User: A binder to this site on the bacterial ribonuclease VapC has to cover a largely helical surface where greasy side chains lie among charged ones. What chemistry suits that mixture, starting from this nanobody?

Target: MYFVDSNTCIYFMNGKFPSIREKFLSISPKNIKISSVVKGELLLGAFKSRTREATTEKVEKFLKPFEIVDFTDKMSYDYAEIRKDLEFAGTPIGANDLLIAATVLHENAILITHNVDEFSRVNGLKIEDWVEDNTYPPFQH

Starting nanobody: QLQLVESGGGLVQAGGSMRLSCAASRNIALYYWGWHRQAPGKQRELVAKIEFDEPSYADSVKGRFTISRDNTKNTVYLQMNSLKVEDTAVYYCAAEIYFSDETYWGQGTQVTVSS

Folding the sequences together gives this model.
Amino acid sequence: MYFVDSNTCIYFMNGKFPSIREKFLSISPKNIKISSVVKGELLLGAFKSRTREATTEKVEKFLKPFEIVDFTDKMSYDYAEIRKDLEFAGTPIGANDLLIAATVLHENAILITHNVDEFSRVNGLKIEDWVEDNTYPPFQH
Amino acid sequence: QLQLVESGGGLVQAGGSMRLSCAASRNIALYYWGWHRQAPGKQRELVAKIEFDEPSYADSVKGRFTISRDNTKNTVYLQMNSLKVEDTAVYYCAAEIYFSDETYWGQGTQVTVSS
Repeated sequence: MYFVDSNTCIYFMNGKFPSIREKFLSISPKNIKISSVVKGELLLGAFKSRTREATTEKVEKFLKPFEIVDFTDKMSYDYAEIRKDLEFAGTPIGANDLLIAATVLHENAILITHNVDEFSRVNGLKIEDWVEDNTYPPFQH
Repeated sequence: QLQLVESGGGLVQAGGSMRLSCAASRNIALYYWGWHRQAPGKQRELVAKIEFDEPSYADSVKGRFTISRDNTKNTVYLQMNSLKVEDTAVYYCAAEIYFSDETYWGQGTQVTVSS
């Protein structure tokens, strides 16, 4: 079970990295999930675009085969644990990234991201980087 | 790479039926699928397309042809009924990644409808 971050979604849509397209195409879409926070980030990019209507349609077309996963009240416990650990270590990550990480940990899933430096700070988070086709062990604090 | 292999073509009498198959070398869920045909001396034309669960057809085959897909077998079908001599052509399976312009083609299968 995979969750894909915003940048990896953008790389799929623009075709910048063939490895990303190969990974998406090799996996059944039922095993790829998108956080509602990631959907919000993609829509923000579309709303800022000179071609907002066309870019919004592009984002909606991309998302169509994938399940969108909401941030739930139970995921608040994962959020608090992650944020506590990161603050005590003095290594904060972005607010949206916290919500994404909490969702992925709660679902016991793998996060697909090229932002390995920030997400690797999250204890227990399984990460894959489809830009470089690498797998990273969960970070331990 | 996606590879496509068509089968099911051959000779059939007018009014008859035939089912074409297109076997894909990988999972087909993230592709749009089409059947195209090329009659002698004519340009290749789209006959049927399926975008996820939404089929569409050329006017010349509407009501006679049905496109379908079986994701468990990685196979796409064209059911051709009430065949006419003008349906004689080489039929090509085509796949397009649902989000891009990249198109993959099979080698084609001949369909010949005799009067």

Reply: All structures and binding effects here come from computed models, not measurements. Each trial mutates the working design, meaning the best nanobody so far, and is compared with it.

User: Is F to Y at position 99, in CDR3, likely to make the binder stickier?

Reply: No, predicted binding is about the same, so F99 stays. It rests against the target's F12, M13, K61 and F62. Tyrosine adds only a hydroxyl, but this variant cannot be placed reliably, so its contacts offer no explanation.

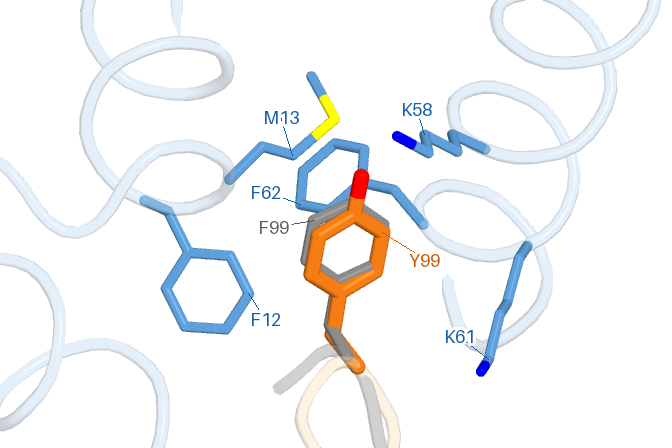
F to Y at position 99, with the old side chain gray, the new one orange, and target F12, M13, K58, K61 and F62 blue. Dashes in these pictures mark polar contacts in a single prediction; some don't hold up in repeat predictions, and the text doesn't count them.

User: Categorise A to G at position 29, in CDR1: affinity-enhancing, affinity-reducing or affinity-neutral.

Reply: Affinity-enhancing, by prediction, and G29 joins the working design. Alanine presses on the target's P29, whereas glycine only grazes it, and the binder's N27 gains contact with target S28. Losing the methyl may give the loop room or flexibility to settle.

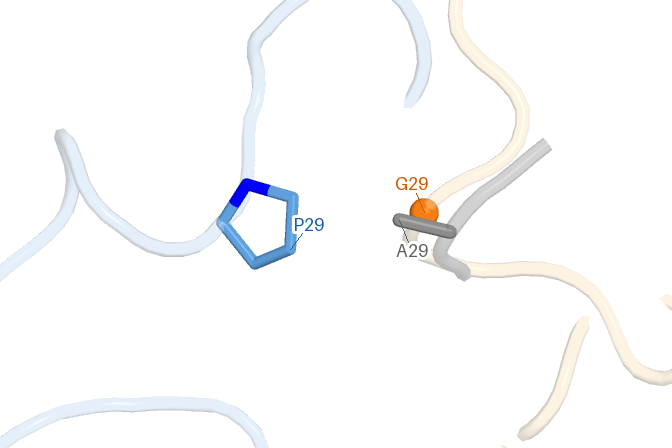
A to G at position 29, beside target P29.

User: Would Y to G at position 98, in CDR3, hurt how the binder sticks?

Reply: Yes, it is predicted to hurt, so Y98 stays. This tyrosine lies against target F12, F62 and P65 and hydrogen-bonds to the backbone of F62. The glycine variant has no dependable pose, plausibly because nothing replaces the ring on that nonpolar patch.

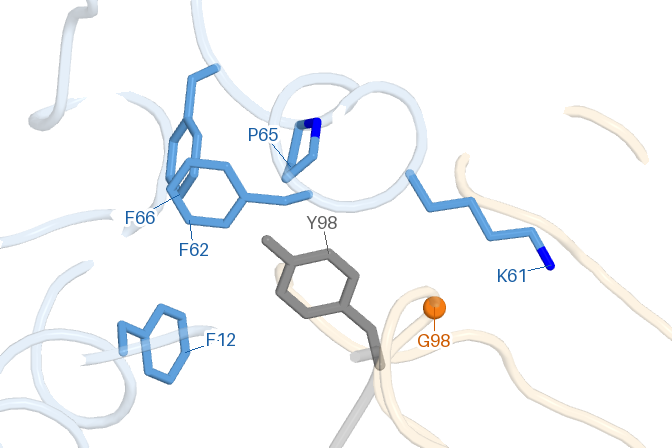
Y to G at position 98, with target F12, K61, F62, P65 and F66.

User: What consequence does L to I at position 30, in CDR1, together with F to Y at position 52, in CDR2, have for binding?

Reply: Predicted binding becomes much weaker, and neither mutation is kept. In the working design, L30 nestles among target F24, L25, P29, P65 and F66, while the binder's F52 covers target K64 and P65. The variant's placement is uncertain. Branching nearer the backbone at 30 or an added hydroxyl at 52 could spoil the fit, but this trial cannot separate them.

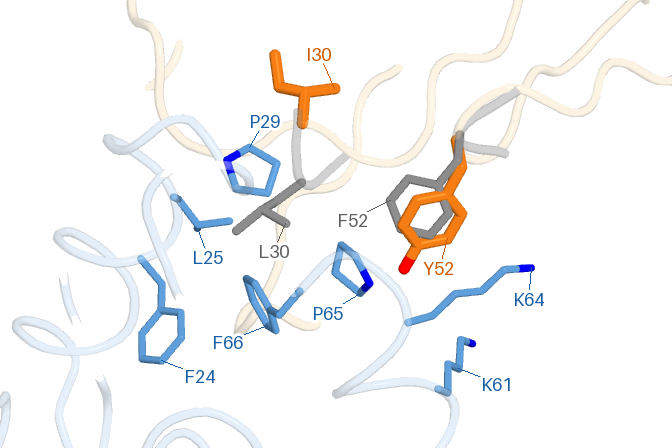
L to I at position 30 and F to Y at position 52, laid onto the earlier design's pose near target F24, L25, P29, K64, P65 and F66.

User: Is W to M at position 33, in CDR1, likely to make the binder stickier?

Reply: Yes, it is predicted to be stickier, and M33 is carried forward. Neither residue touches the target consistently, although the binder's R26 gains contact with target L25. The slimmer, more flexible side chain may act indirectly, by altering how CDR1 sits.

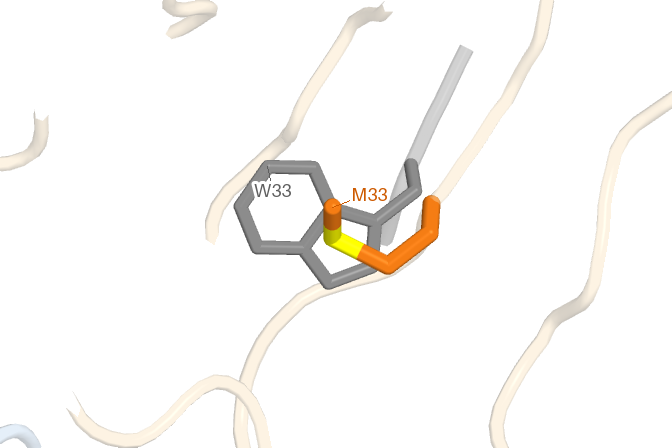
W to M at position 33, with no target residue close enough to draw.

User: How would you categorise I to L at position 97, in CDR3?

Reply: Affinity-neutral in the model, so I97 remains. Isoleucine leans on target L25, while leucine only brushes target R21 and L25, and the binder's N27 loses contact with target S28. These shifts seem too minor to matter overall.

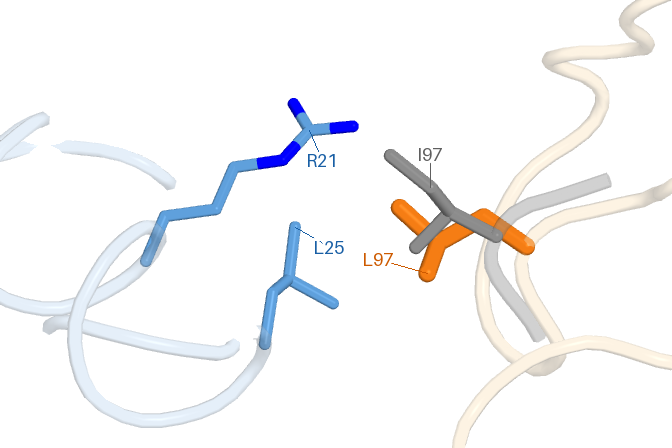
I to L at position 97, near target R21 and L25.

User: Would F to Y at position 99 hurt, now that the binder carries G29 and M33?

Reply: No real effect is predicted, and F99 again stays. Tyrosine preserves the contacts with target F12, M13, K61 and F62 but not K58, and the binder's R26 slips off target L25. The ring appears to do much the same job with or without a hydroxyl.

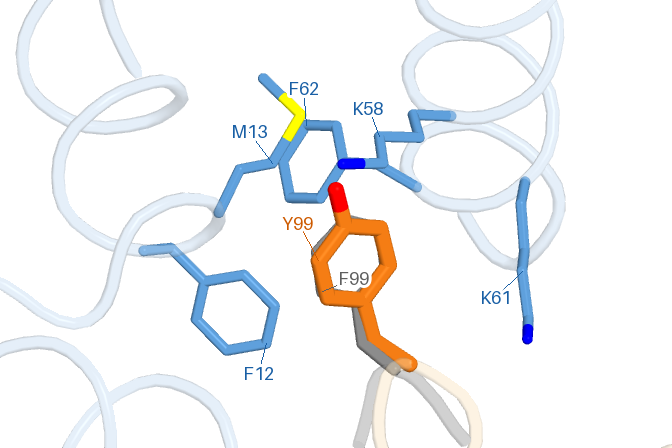
F to Y at position 99, among target F12, M13, K58, K61 and F62.

User: What does R to E at position 26, in CDR1, do to binding?

Reply: Computed binding becomes weaker, so R26 is retained. Arginine forms a salt bridge with target E22 and touches target L25. Glutamate makes no lasting contact, and the binder's N27 lets go of target S28. The reversed charge is probably repelled by E22.

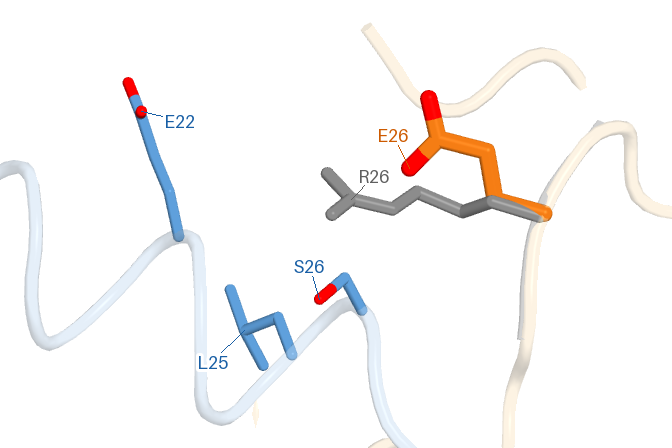
R to E at position 26, with target E22, L25 and S26.

User: Are F to W at position 52 and F to I at position 99 together likely to make the binder stickier?

Reply: Yes, the pair is predicted to be stickier, and both enter the working design. W52 meets the same target residues as before, K64 and P65, with a broader ring. I99 keeps target F12, K58, K61 and F62 but gives up M13. Position 99 evidently need not be aromatic, though neither mutation can be credited alone.

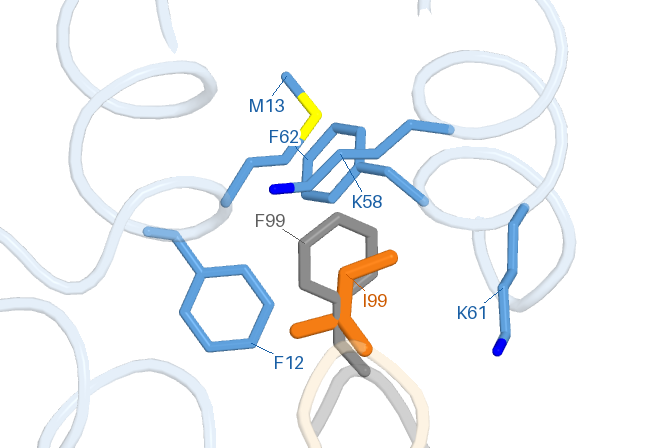
F to I at position 99, with target F12, M13, K58, K61 and F62.

User: Is L to F at position 30 affinity-enhancing, affinity-reducing or affinity-neutral?

Reply: It is modelled as affinity-neutral, so L30 stays. Phenylalanine keeps target F24, L25, P29, P65 and F66 and also reaches target I32, while the binder's R26 picks up target S26. This hydrophobic pocket seems to accept a ring without rewarding the extra contact.

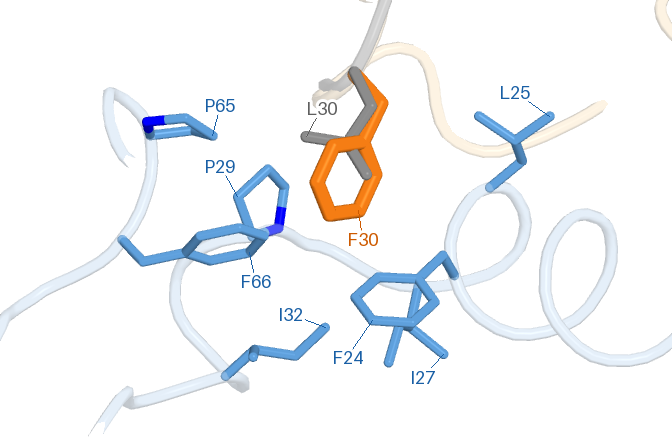
L to F at position 30, among target F24, L25, P29, I32, P65 and F66.

User: Would Y to V at position 31, in CDR1, hurt binding?

Reply: Yes, it is predicted to hurt badly, and Y31 is kept. Tyrosine lies on target L25, and with valine the model finds no convincing pose. A short, branched side chain may fail to reach that leucine or to support the loop. The tyrosine's modest contact does not explain so large a loss.

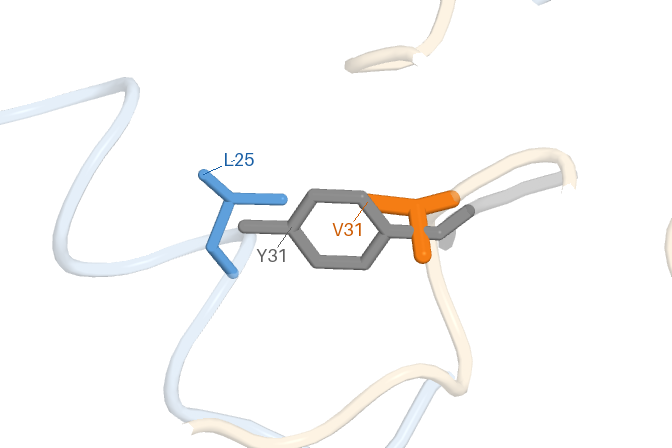
Y to V at position 31, beside target L25.

User: What follows for binding from G to F at position 29 plus W to E at position 52?

Reply: Binding is predicted to become far weaker, so both are dropped. The binder's G29 skims target P29 and its W52 covers target K64 and P65, but the variant cannot be positioned with confidence. Crowding at 29, lost nonpolar surface at 52, or both may be responsible. Any attraction between glutamate and that lysine is apparently not enough to compensate.

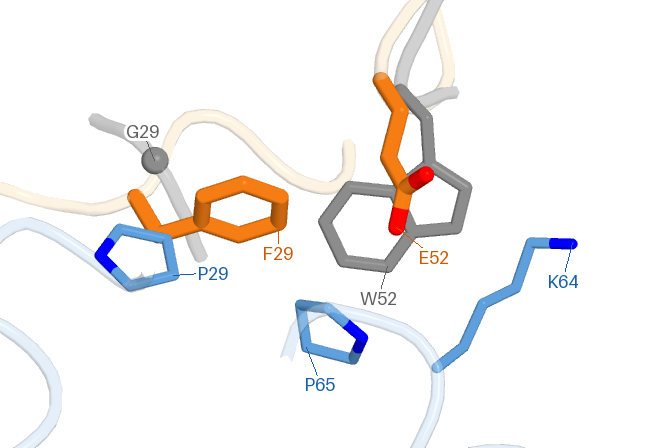
G to F at position 29 and W to E at position 52, laid onto the earlier design's pose by target P29, K64 and P65.

User: Is G to K at position 29 likely to give a stickier binder?

Reply: No, it is expected to be far less sticky, and G29 remains. Glycine's light touch on target P29 gives way to an unresolved pose. Since even alanine fares worse than glycine, limited room or a need for glycine's backbone freedom seems likely, and lysine's charge may add to the cost.

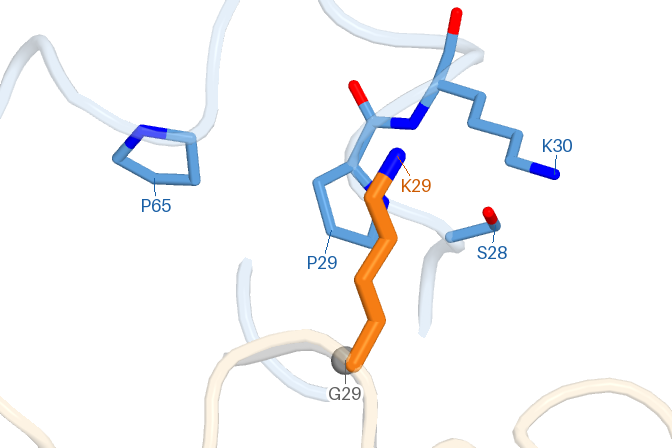
G to K at position 29, laid onto the earlier design's pose by target S28, P29, K30 and P65.

User: Which category fits R to Q at position 26?

Reply: Affinity-neutral, as computed, so R26 stays. Glutamine gives up the salt bridge to target E22 and only grazes target L25 and S26. The bridge therefore looks dispensable, which suggests that glutamate's penalty here comes mainly from its negative charge.

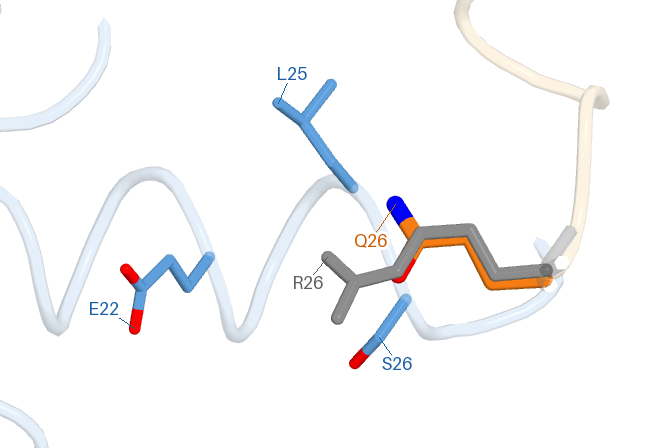
R to Q at position 26, near target E22, L25 and S26.

User: Would Y to V at position 98 hurt the binder's hold?

Reply: Yes, a large loss is predicted, and Y98 is retained. Tyrosine contacts target F12, K61, F62 and P65, with hydrogen bonds from its own backbone to K61 and to the backbone of F62. Valine holds no stable contact, and the binder's I99 trades target K61 for M13. As with glycine, the side chain probably lacks the reach to anchor CDR3.

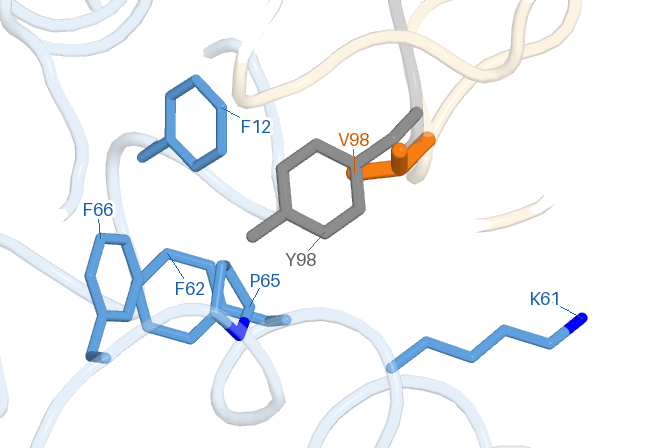
Y to V at position 98, with target F12, K61, F62, P65 and F66.

User: What is the consequence of Y to W at position 31 with I to W at position 99?

Reply: Modelled binding becomes much weaker, and neither is adopted. W31 scarcely reaches target L25, where tyrosine sits firmly. W99 keeps target F12, K58, K61 and F62, and adds both contact with target M13 and a hydrogen bond to its backbone. The looser contact casts suspicion on position 31, but bulk at 99 could also be costly.

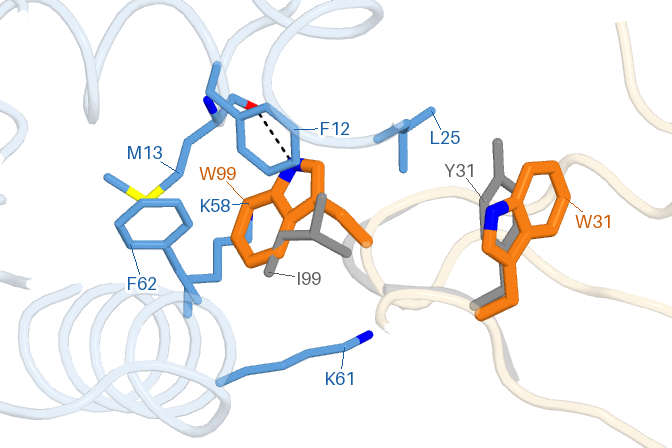
Y to W at position 31 and I to W at position 99, with target F12, M13, L25, K58, K61 and F62.

User: Is I to D at position 99 likely to make the binder stickier?

Reply: No, it is predicted to be much less sticky, so I99 stays. Isoleucine fits against target F12, K58, K61 and F62, whereas the aspartate variant has no trustworthy pose. Despite the nearby lysines, burying a charge against phenylalanine rings probably costs too much in lost hydration.

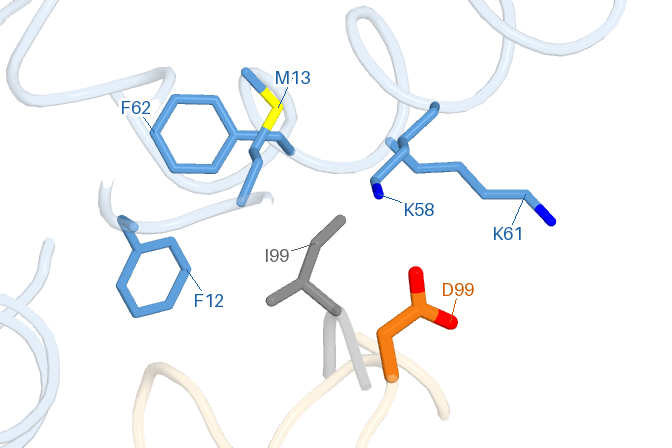
I to D at position 99, among target F12, M13, K58, K61 and F62.

User: Categorise Y to F at position 32, in CDR1.

Reply: Affinity-neutral in the predictions, leaving Y32 in place. Tyrosine only brushes target K61, and phenylalanine makes no persistent contact, so the hydroxyl seems to contribute little.

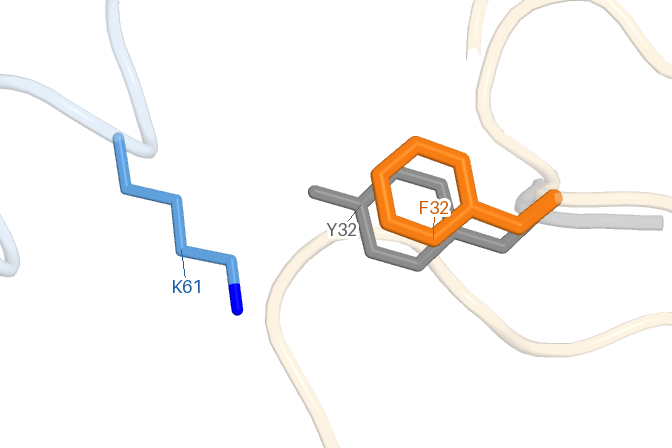
Y to F at position 32, beside target K61.

User: Which design comes out best overall?

Reply: The one combining A to G at position 29, W to M at position 33, F to W at position 52 and F to I at position 99. Its predicted binding is far better than the starting design's, with moderate confidence in the modelled interface.

Final nanobody: QLQLVESGGGLVQAGGSMRLSCAASRNIGLYYMGWHRQAPGKQRELVAKIEWDEPSYADSVKGRFTISRDNTKNTVYLQMNSLKVEDTAVYYCAAEIYISDETYWGQGTQVTVSS

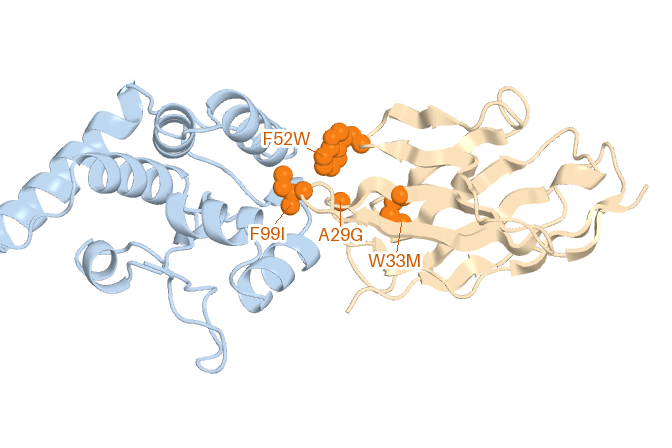
The whole final complex, with the target pale blue, the binder pale orange and side chains that differ from the start as orange spheres.

User: What does this target want from a binder?

Reply: The predictions favor well-fitted nonpolar cover over the target's F12, L25, F62 and P65. On the binder, that means tyrosine at 98 for packing and hydrogen bonding, tyrosine at 31, and leucine or phenylalanine at 30. Position 99 accepts phenylalanine or tyrosine, and does best as isoleucine paired with tryptophan at 52. Glycine at 29 and methionine at 33 help, probably by shaping CDR1.

Salt bridges join binder R26 to target E22 and binder E102 to target R21, though glutamine serves about as well at 26 and position 102 is untested. Binder positions 32 and 97 tolerate the conservative mutations tried.

The predictions disfavor negative charge at 26 or 99, lysine at 29, and small replacements for the tyrosines at 31 and 98. They also disfavor three pairs whose members are not tested alone: isoleucine at 30 with tyrosine at 52, phenylalanine at 29 with glutamate at 52, and tryptophan at both 31 and 99.